User: The target is a CENP-V/GFA domain-containing protein from Teratosphaeriaceae.

Target sequence: MPDFPWPEATEEEATYDLHCHCGTIRYTITISPPLYAEHSAKGDQYPAVECACSWCQRNGEICVHPLSKNVKWIHGGDHRNEYYFGKKIAPHWFCKTCASTLGGDMGPLMKKMGMEERMTINLRMLKDFDRTKLKINPVTAMKEAQPKYEDYIDRLYAESNEK

Starting binder: QEEMSEEDEEQLAIEIFFLMMEILEYLDDDDDDEIEEKLIKLFKKLMTGGMSPQEAMEELMELVEELQ

Predicted complex (target, then binder):
């Protein structure tokens, strides 16, 4: 099985520093090919995904999906809070203090698909984030899938009339 | 007749993968487990070449309509 949809690793890799806005959570990712063209002699560049899913749209996430073993929590990894929705199988992380969204753990979903575990990593947390240096693949089909939401107004009326 | 370039097919397959992952995450406890099974089977067919990206997208869009 190829590593679809992830780009094939090359002989060139790079490690990048990330942290939340308050700096409490500090971590690194190692990725191949590198994120930036200037870090590759061949000009290979790992494409980030700008996804249209409801979570990423609301939080402005620009993501890569490194293997979980290539993500290292340097400091404050326990300071992540977790948000779940749907079947509640994949945590979405944010900082307990500054609310920066970090990405999440795709591992459970990868296992359902028979693939090696990966994390979603929000590149907006890069130490020197610069969108103009990234190769970005806009992935738009996810606009077609939305979580089921209770109508907030209908729920309020239902709760107030429950007597 | 050529409908899509090889590059367009690769992009479509990427879109299908992420849409499947999104749907799997958004299913809730009230959803039929049959839908989850259909998604996993669809993924395996796509990964093994048993289904084209175009066929997979068509089936996936039908599942999306069922969820709405």

Model: Every structure and outcome here comes from computational prediction, not measurement.

User: What comes of swapping binder leucine 24 to isoleucine, tyrosine 26 to phenylalanine and glutamate 36 to isoleucine?

Model: Leu24 grazes target Leu109, Tyr26 hydrogen-bonds to target Ser54, and Glu36 forms salt bridges with target Lys87 and Lys112. The variant ranks worse than the start. All three replacements make packing contacts, but losing the hydrogen bond and salt bridges may outweigh them.

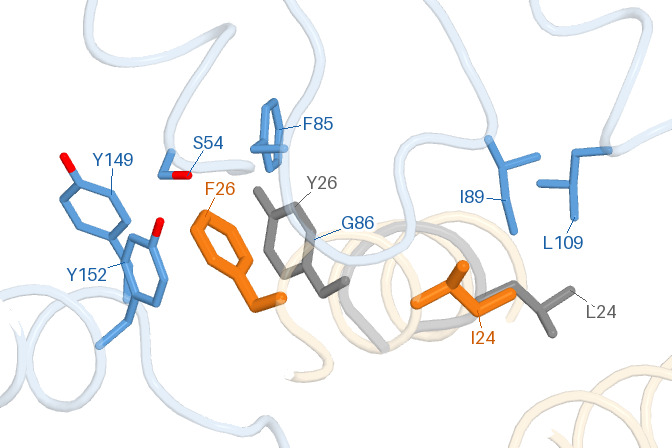
Tyrosine 26 to phenylalanine and leucine 24 to isoleucine, old side chains gray and new orange, with target residues including Ser54 and Leu109 in blue. Here and below, any dashes link polar atoms that lie close in one sampled model; only those that persist from model to model count as bonds in the text.

User: And phenylalanine 17 to proline with phenylalanine 43 to isoleucine?

Model: Phe17 rests against target Pro5, Trp6, Met110 and Met115, and Phe43 against target Met113 and Met115. This ranks far worse, and the binder cannot be placed reliably. Proline probably disrupts the first helix, though two hydrophobic rings also disappear.

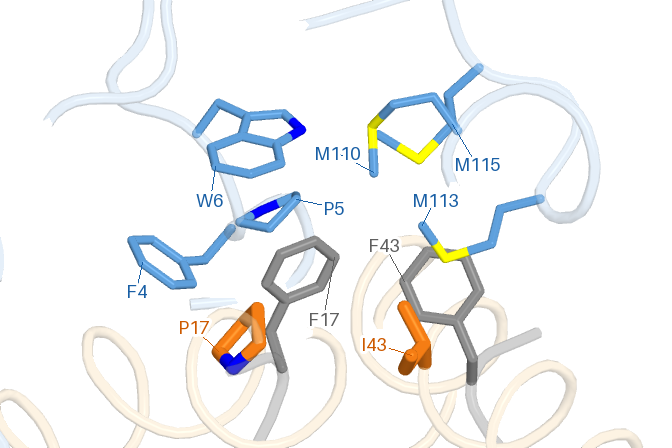
Phenylalanine 17 to proline and phenylalanine 43 to isoleucine, with target Trp6 and Met115.

User: How about glutamate 10 to glutamine and isoleucine 14 to phenylalanine?

Model: Glu10 has no steady partner, and Ile14 only brushes the target around Pro5. The pair ranks better and becomes the running best. Gln10 hydrogen-bonds to target Lys135, while Phe14 meets target Pro5, Trp6, Pro47 and Val49, plausibly filling a hydrophobic hollow. Either swap could contribute.

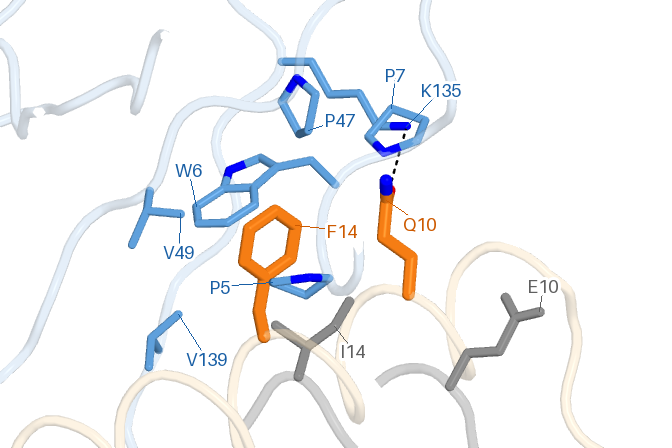
Isoleucine 14 to phenylalanine and glutamate 10 to glutamine, with target Trp6, Val49 and Lys135.

User: From there, phenylalanine 14 to valine and phenylalanine 43 to methionine?

Model: Phe14 occupies that hollow, and Phe43, on the second helix, touches target Phe4, Met113 and Met115. The result ranks worse. The binder shifts, Val14 hardly reaches the target, and Met43 keeps only target Met113, suggesting the rings cover this surface more fully.

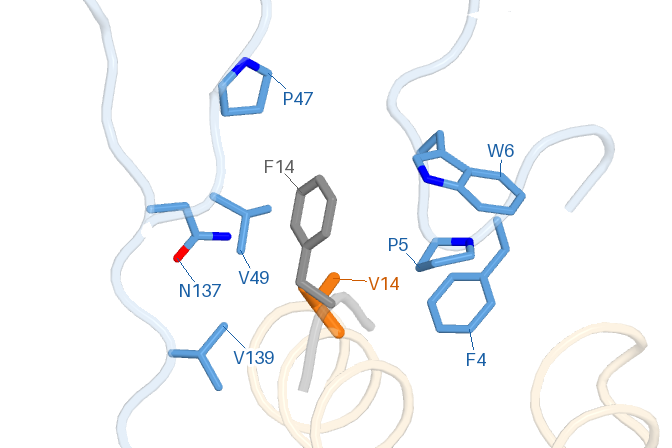
Phenylalanine 14 to valine, with target Pro5, Trp6 and Val49.

User: What about phenylalanine 17 to tyrosine, glutamate 22 to glutamine and tyrosine 26 to phenylalanine?

Model: Phe17 lies among target Pro5, Trp6 and nearby methionines, Glu22 touches target Met142, and Tyr26 meets target Phe85, Gly86 and Pro147. Together the swaps rank worse. Tyr17 keeps the same partners, while Gln22 moves to target Ala145 and Phe26 to target Gln146. Lost loop packing or a hydroxyl in greasy surroundings could be responsible.

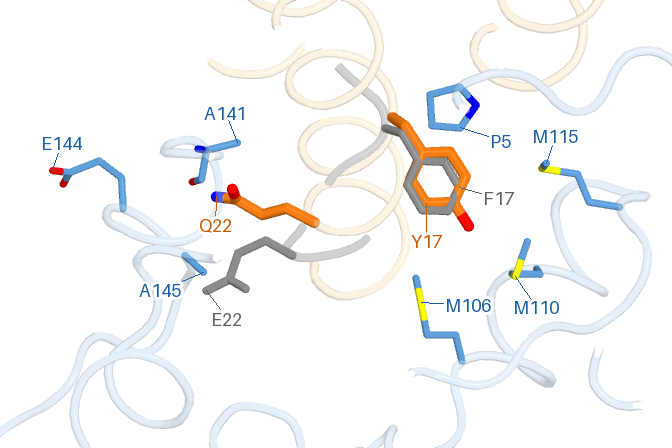
Phenylalanine 17 to tyrosine and glutamate 22 to glutamine, with target Met110 and Ala145.

User: And glutamate 22 to tyrosine alone?

Model: Glu22 contacts only target Met142. Tyrosine ranks better and joins the running best. It spans target Met142, Glu144 and Ala145, probably covering more of this loop while removing a negative charge near Glu144.

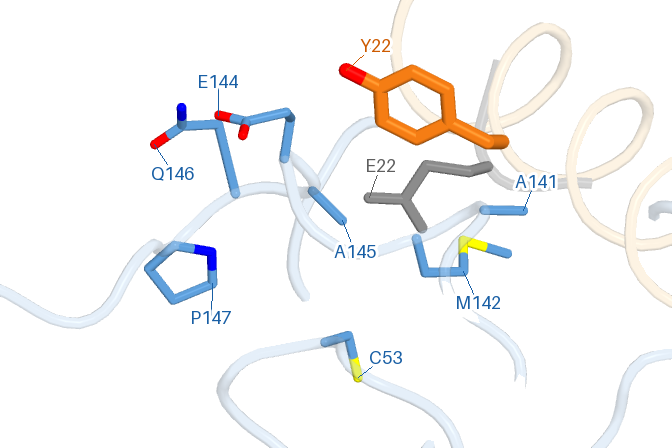
Glutamate 22 to tyrosine, with target Met142, Glu144 and Ala145.

User: What of glutamine 11 to asparagine, alanine 13 to glycine and aspartate 28 to alanine?

Model: Gln11 hydrogen-bonds to the backbone of target Pro138, Ala13 touches target Phe4 and Pro5, and the backbone of loop residue Asp28 bonds to target Lys87. This variant ranks better, so all three carry forward. Both bonds persist, Gly13 makes less contact, and binder Gln10 gains target Pro47 and Asn137. The contacts offer no clear explanation.

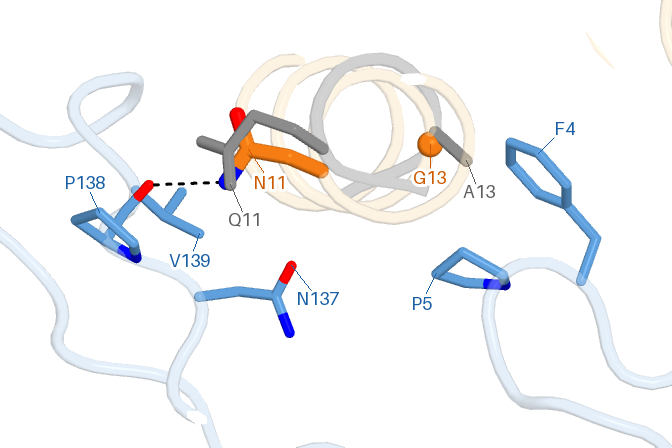
Glutamine 11 to asparagine and alanine 13 to glycine, with target Phe4 and Pro138.

User: Suppose the swaps are phenylalanine 14 to lysine, alanine 28 to aspartate and isoleucine 40 to leucine?

Model: Phe14 fills its hollow, Ala28 bonds to target Lys87, and Ile40 touches target Met113. The combination ranks far worse. Positions 28 and 40 keep those contacts, but Lys14 retains only target Pro5 and Trp6. A charge in a hydrophobic site is the likeliest cause.

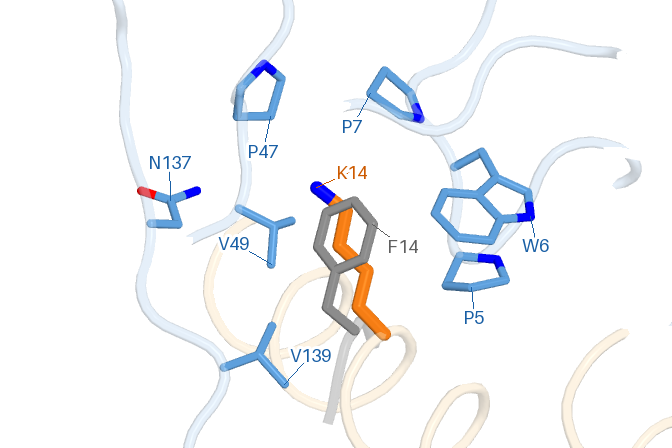
Phenylalanine 14 to lysine, with target Trp6, Pro47 and Val49.

User: How does leucine 27 to proline fare?

Model: Leu27 has no steady target contact. The ranking is about the same, and the running best stays. Pro27 skims target Lys87, which loses its bond to binder Ala28. Proline is probably tolerated because the helix ends here.

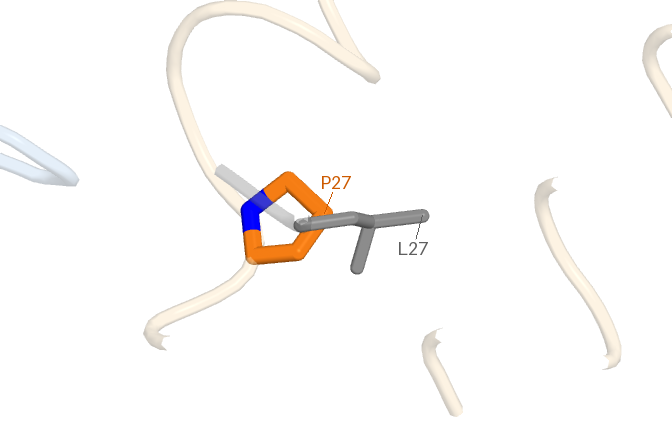
Leucine 27 to proline, with no target residue near enough to draw.

User: And phenylalanine 14 to asparagine with leucine 24 to phenylalanine?

Model: Phe14 sits in the hollow by target Trp6, and Leu24 leans on target Met113. This pair ranks far worse. Asn14 touches only target Val139, while Phe24 meets target Lys112 and makes a backbone bond to Lys87. Emptying the hollow seems costly, though its effect is not isolated.

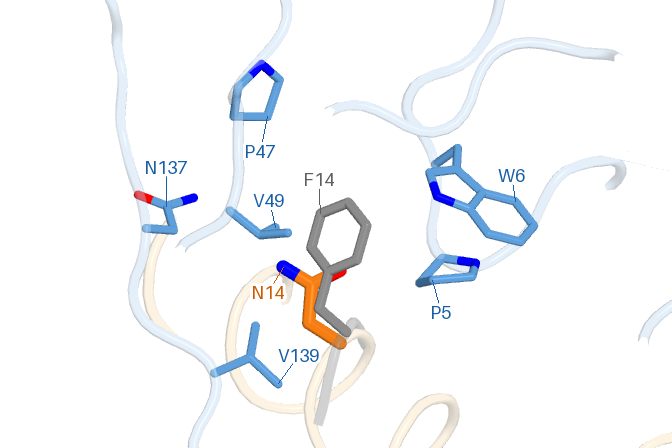
Phenylalanine 14 to asparagine, with target Trp6, Val49 and Val139.

User: What does methionine 21 to valine do?

Model: Met21 lies against target Met106 and Leu109. Valine ranks about level and is not kept. It contacts target Met142 instead, while binder Leu24 picks up target Leu109, perhaps compensating.

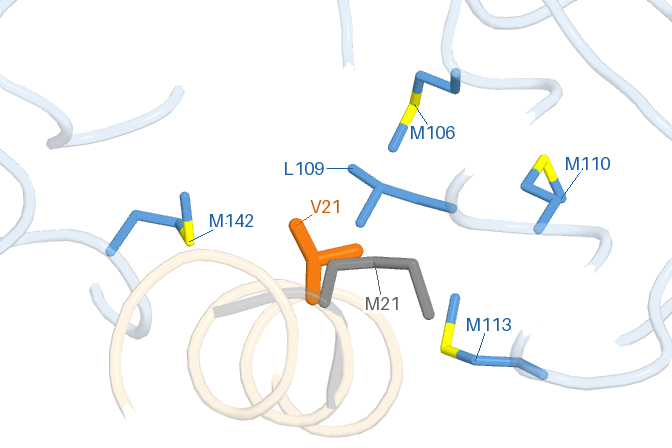
Methionine 21 to valine, with target Met106, Leu109 and Met142.

User: And asparagine 11 to threonine?

Model: Asn11 bonds to the backbone of target Pro138. The ranking hardly moves, so asparagine stays. Thr11 bonds to target Asn137, apparently an even trade.

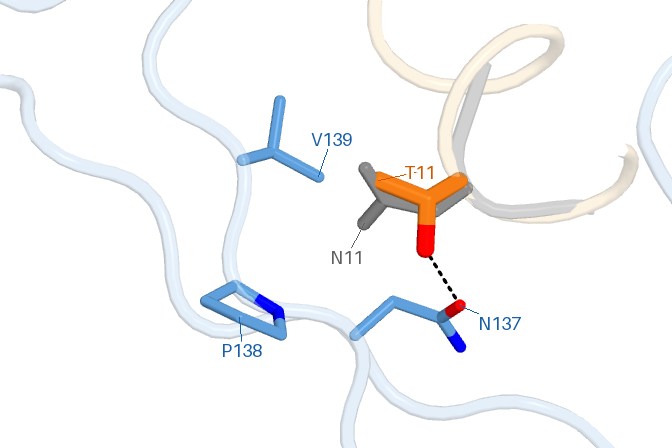
Asparagine 11 to threonine, with target Asn137 and Pro138.

User: What if methionine 21 to valine accompanies tyrosine 26 to methionine?

Model: Met21 touches target Met106 and Leu109, and Tyr26 covers target Phe85, Gly86, Met142 and Ala145. This roughly ties the running best without replacing it. Val21 again meets target Met142, and Met26 preserves the tyrosine's other contacts, which may suffice.

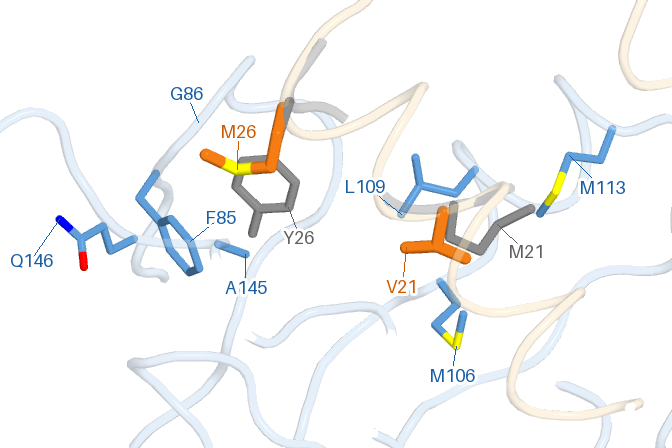
Tyrosine 26 to methionine and methionine 21 to valine, with target Phe85 and Leu109.

User: How about glycine 13 to serine?

Model: Gly13 only grazes target Phe4 and Pro5. Serine ranks much the same and is not adopted. It makes fuller contact with both, so packing here seems to matter little.

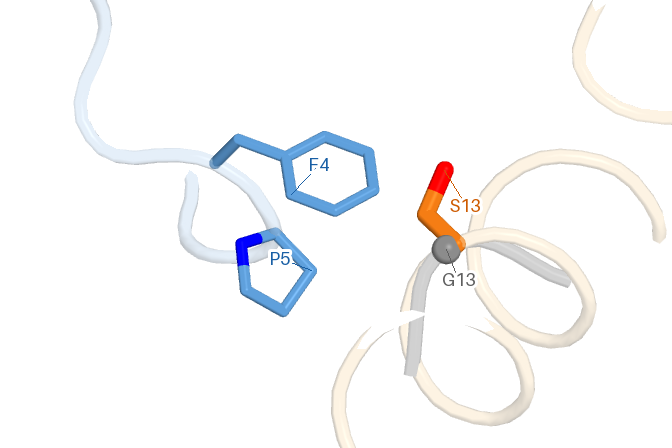
Glycine 13 to serine, with target Phe4 and Pro5.

User: And glutamate 25 to glutamine with tyrosine 26 to methionine?

Model: Glu25 hydrogen-bonds to the backbones of target Lys87 and Ile89 and touches Leu109, while Tyr26 covers the patch around target Phe85. The variant ranks worse. Gln25 keeps only target Leu109, and Met26 has no steady contact. Since Met26 is tolerated alongside Val21, the glutamate's lost hold on the loop is the likelier cause.

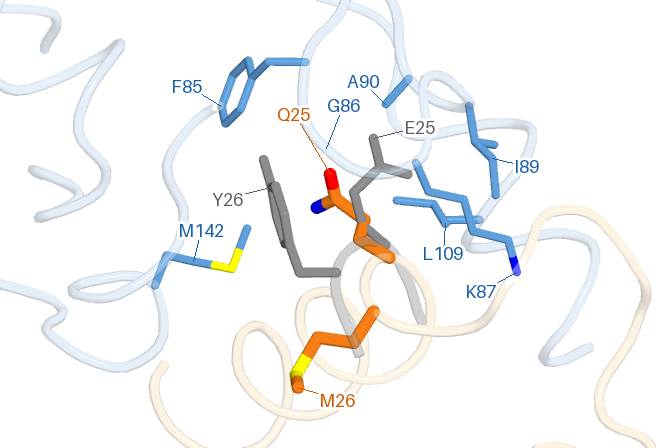
Glutamate 25 to glutamine and tyrosine 26 to methionine, with target Phe85, Lys87 and Ile89.

User: What about glycine 13 to isoleucine, methionine 20 to glutamine and glutamate 25 to threonine?

Model: Gly13 skims target Phe4 and Pro5, Met20 rests on target Met113, and Glu25 holds target Lys87 and Ile89. These swaps rank worse. Ile13 gains packing, but Gln20 scarcely reaches target Met113, and Thr25 keeps only the backbone bond to target Lys87. Either loss could matter.

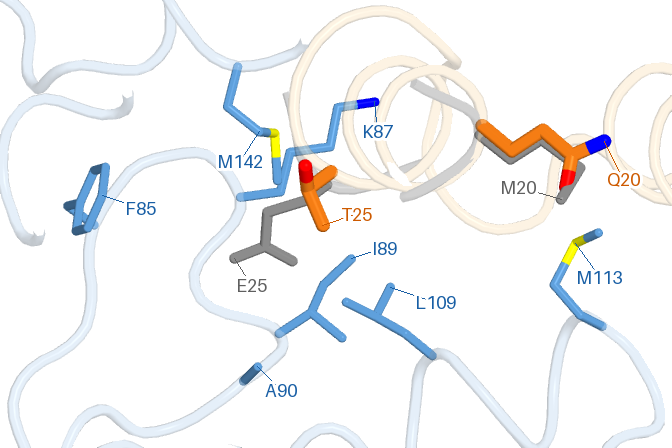
Glutamate 25 to threonine and methionine 20 to glutamine, with target Ile89 and Met113.

User: Which design is best overall?

Model: It carries Gln10, Asn11, Gly13, Phe14, Tyr22 and Ala28, ranks far better than the start, and has a confidently predicted interface.

Final binder: QEEMSEEDEQNLGFEIFFLMMYILEYLADDDDDEIEEKLIKLFKKLMTGGMSPQEAMEELMELVEELQ

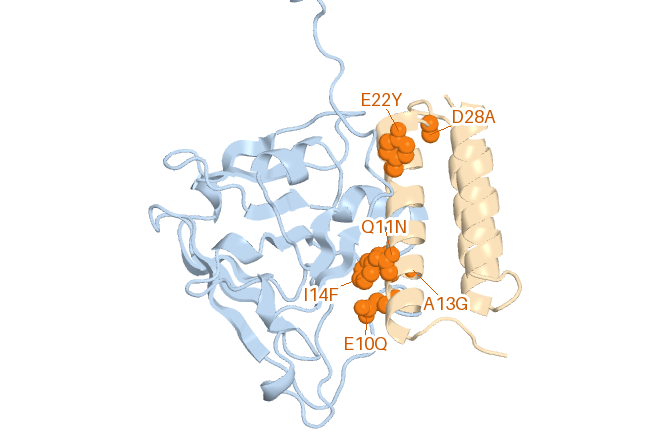
The final complex, with the target pale blue, the binder pale orange and changed side chains as orange spheres.

User: What does this target want from a binder?

Model: The predictions favor a helix with an aromatic face. Binder Phe14 fills the hollow at target Pro5, Trp6, Pro47 and Val49, binder Phe17 and Phe18 cover the adjoining hydrophobic surface, and binder Tyr22, the only gain isolated by a single swap, lies along the target's Met142 loop. From the second helix, Phe43 adds packing against target Phe4, Met113 and Met115.

Around that core, they favor keeping binder Glu25 by target Ile89 and Glu36 by target Lys112, although that evidence comes from combined swaps. Binder positions 11, 13, 21 and 27 tolerate some change, as does 26 when its loop packing survives. The predictions argue against small, polar or charged residues at 14, proline in mid-helix, and giving up the rings at 17 and 43.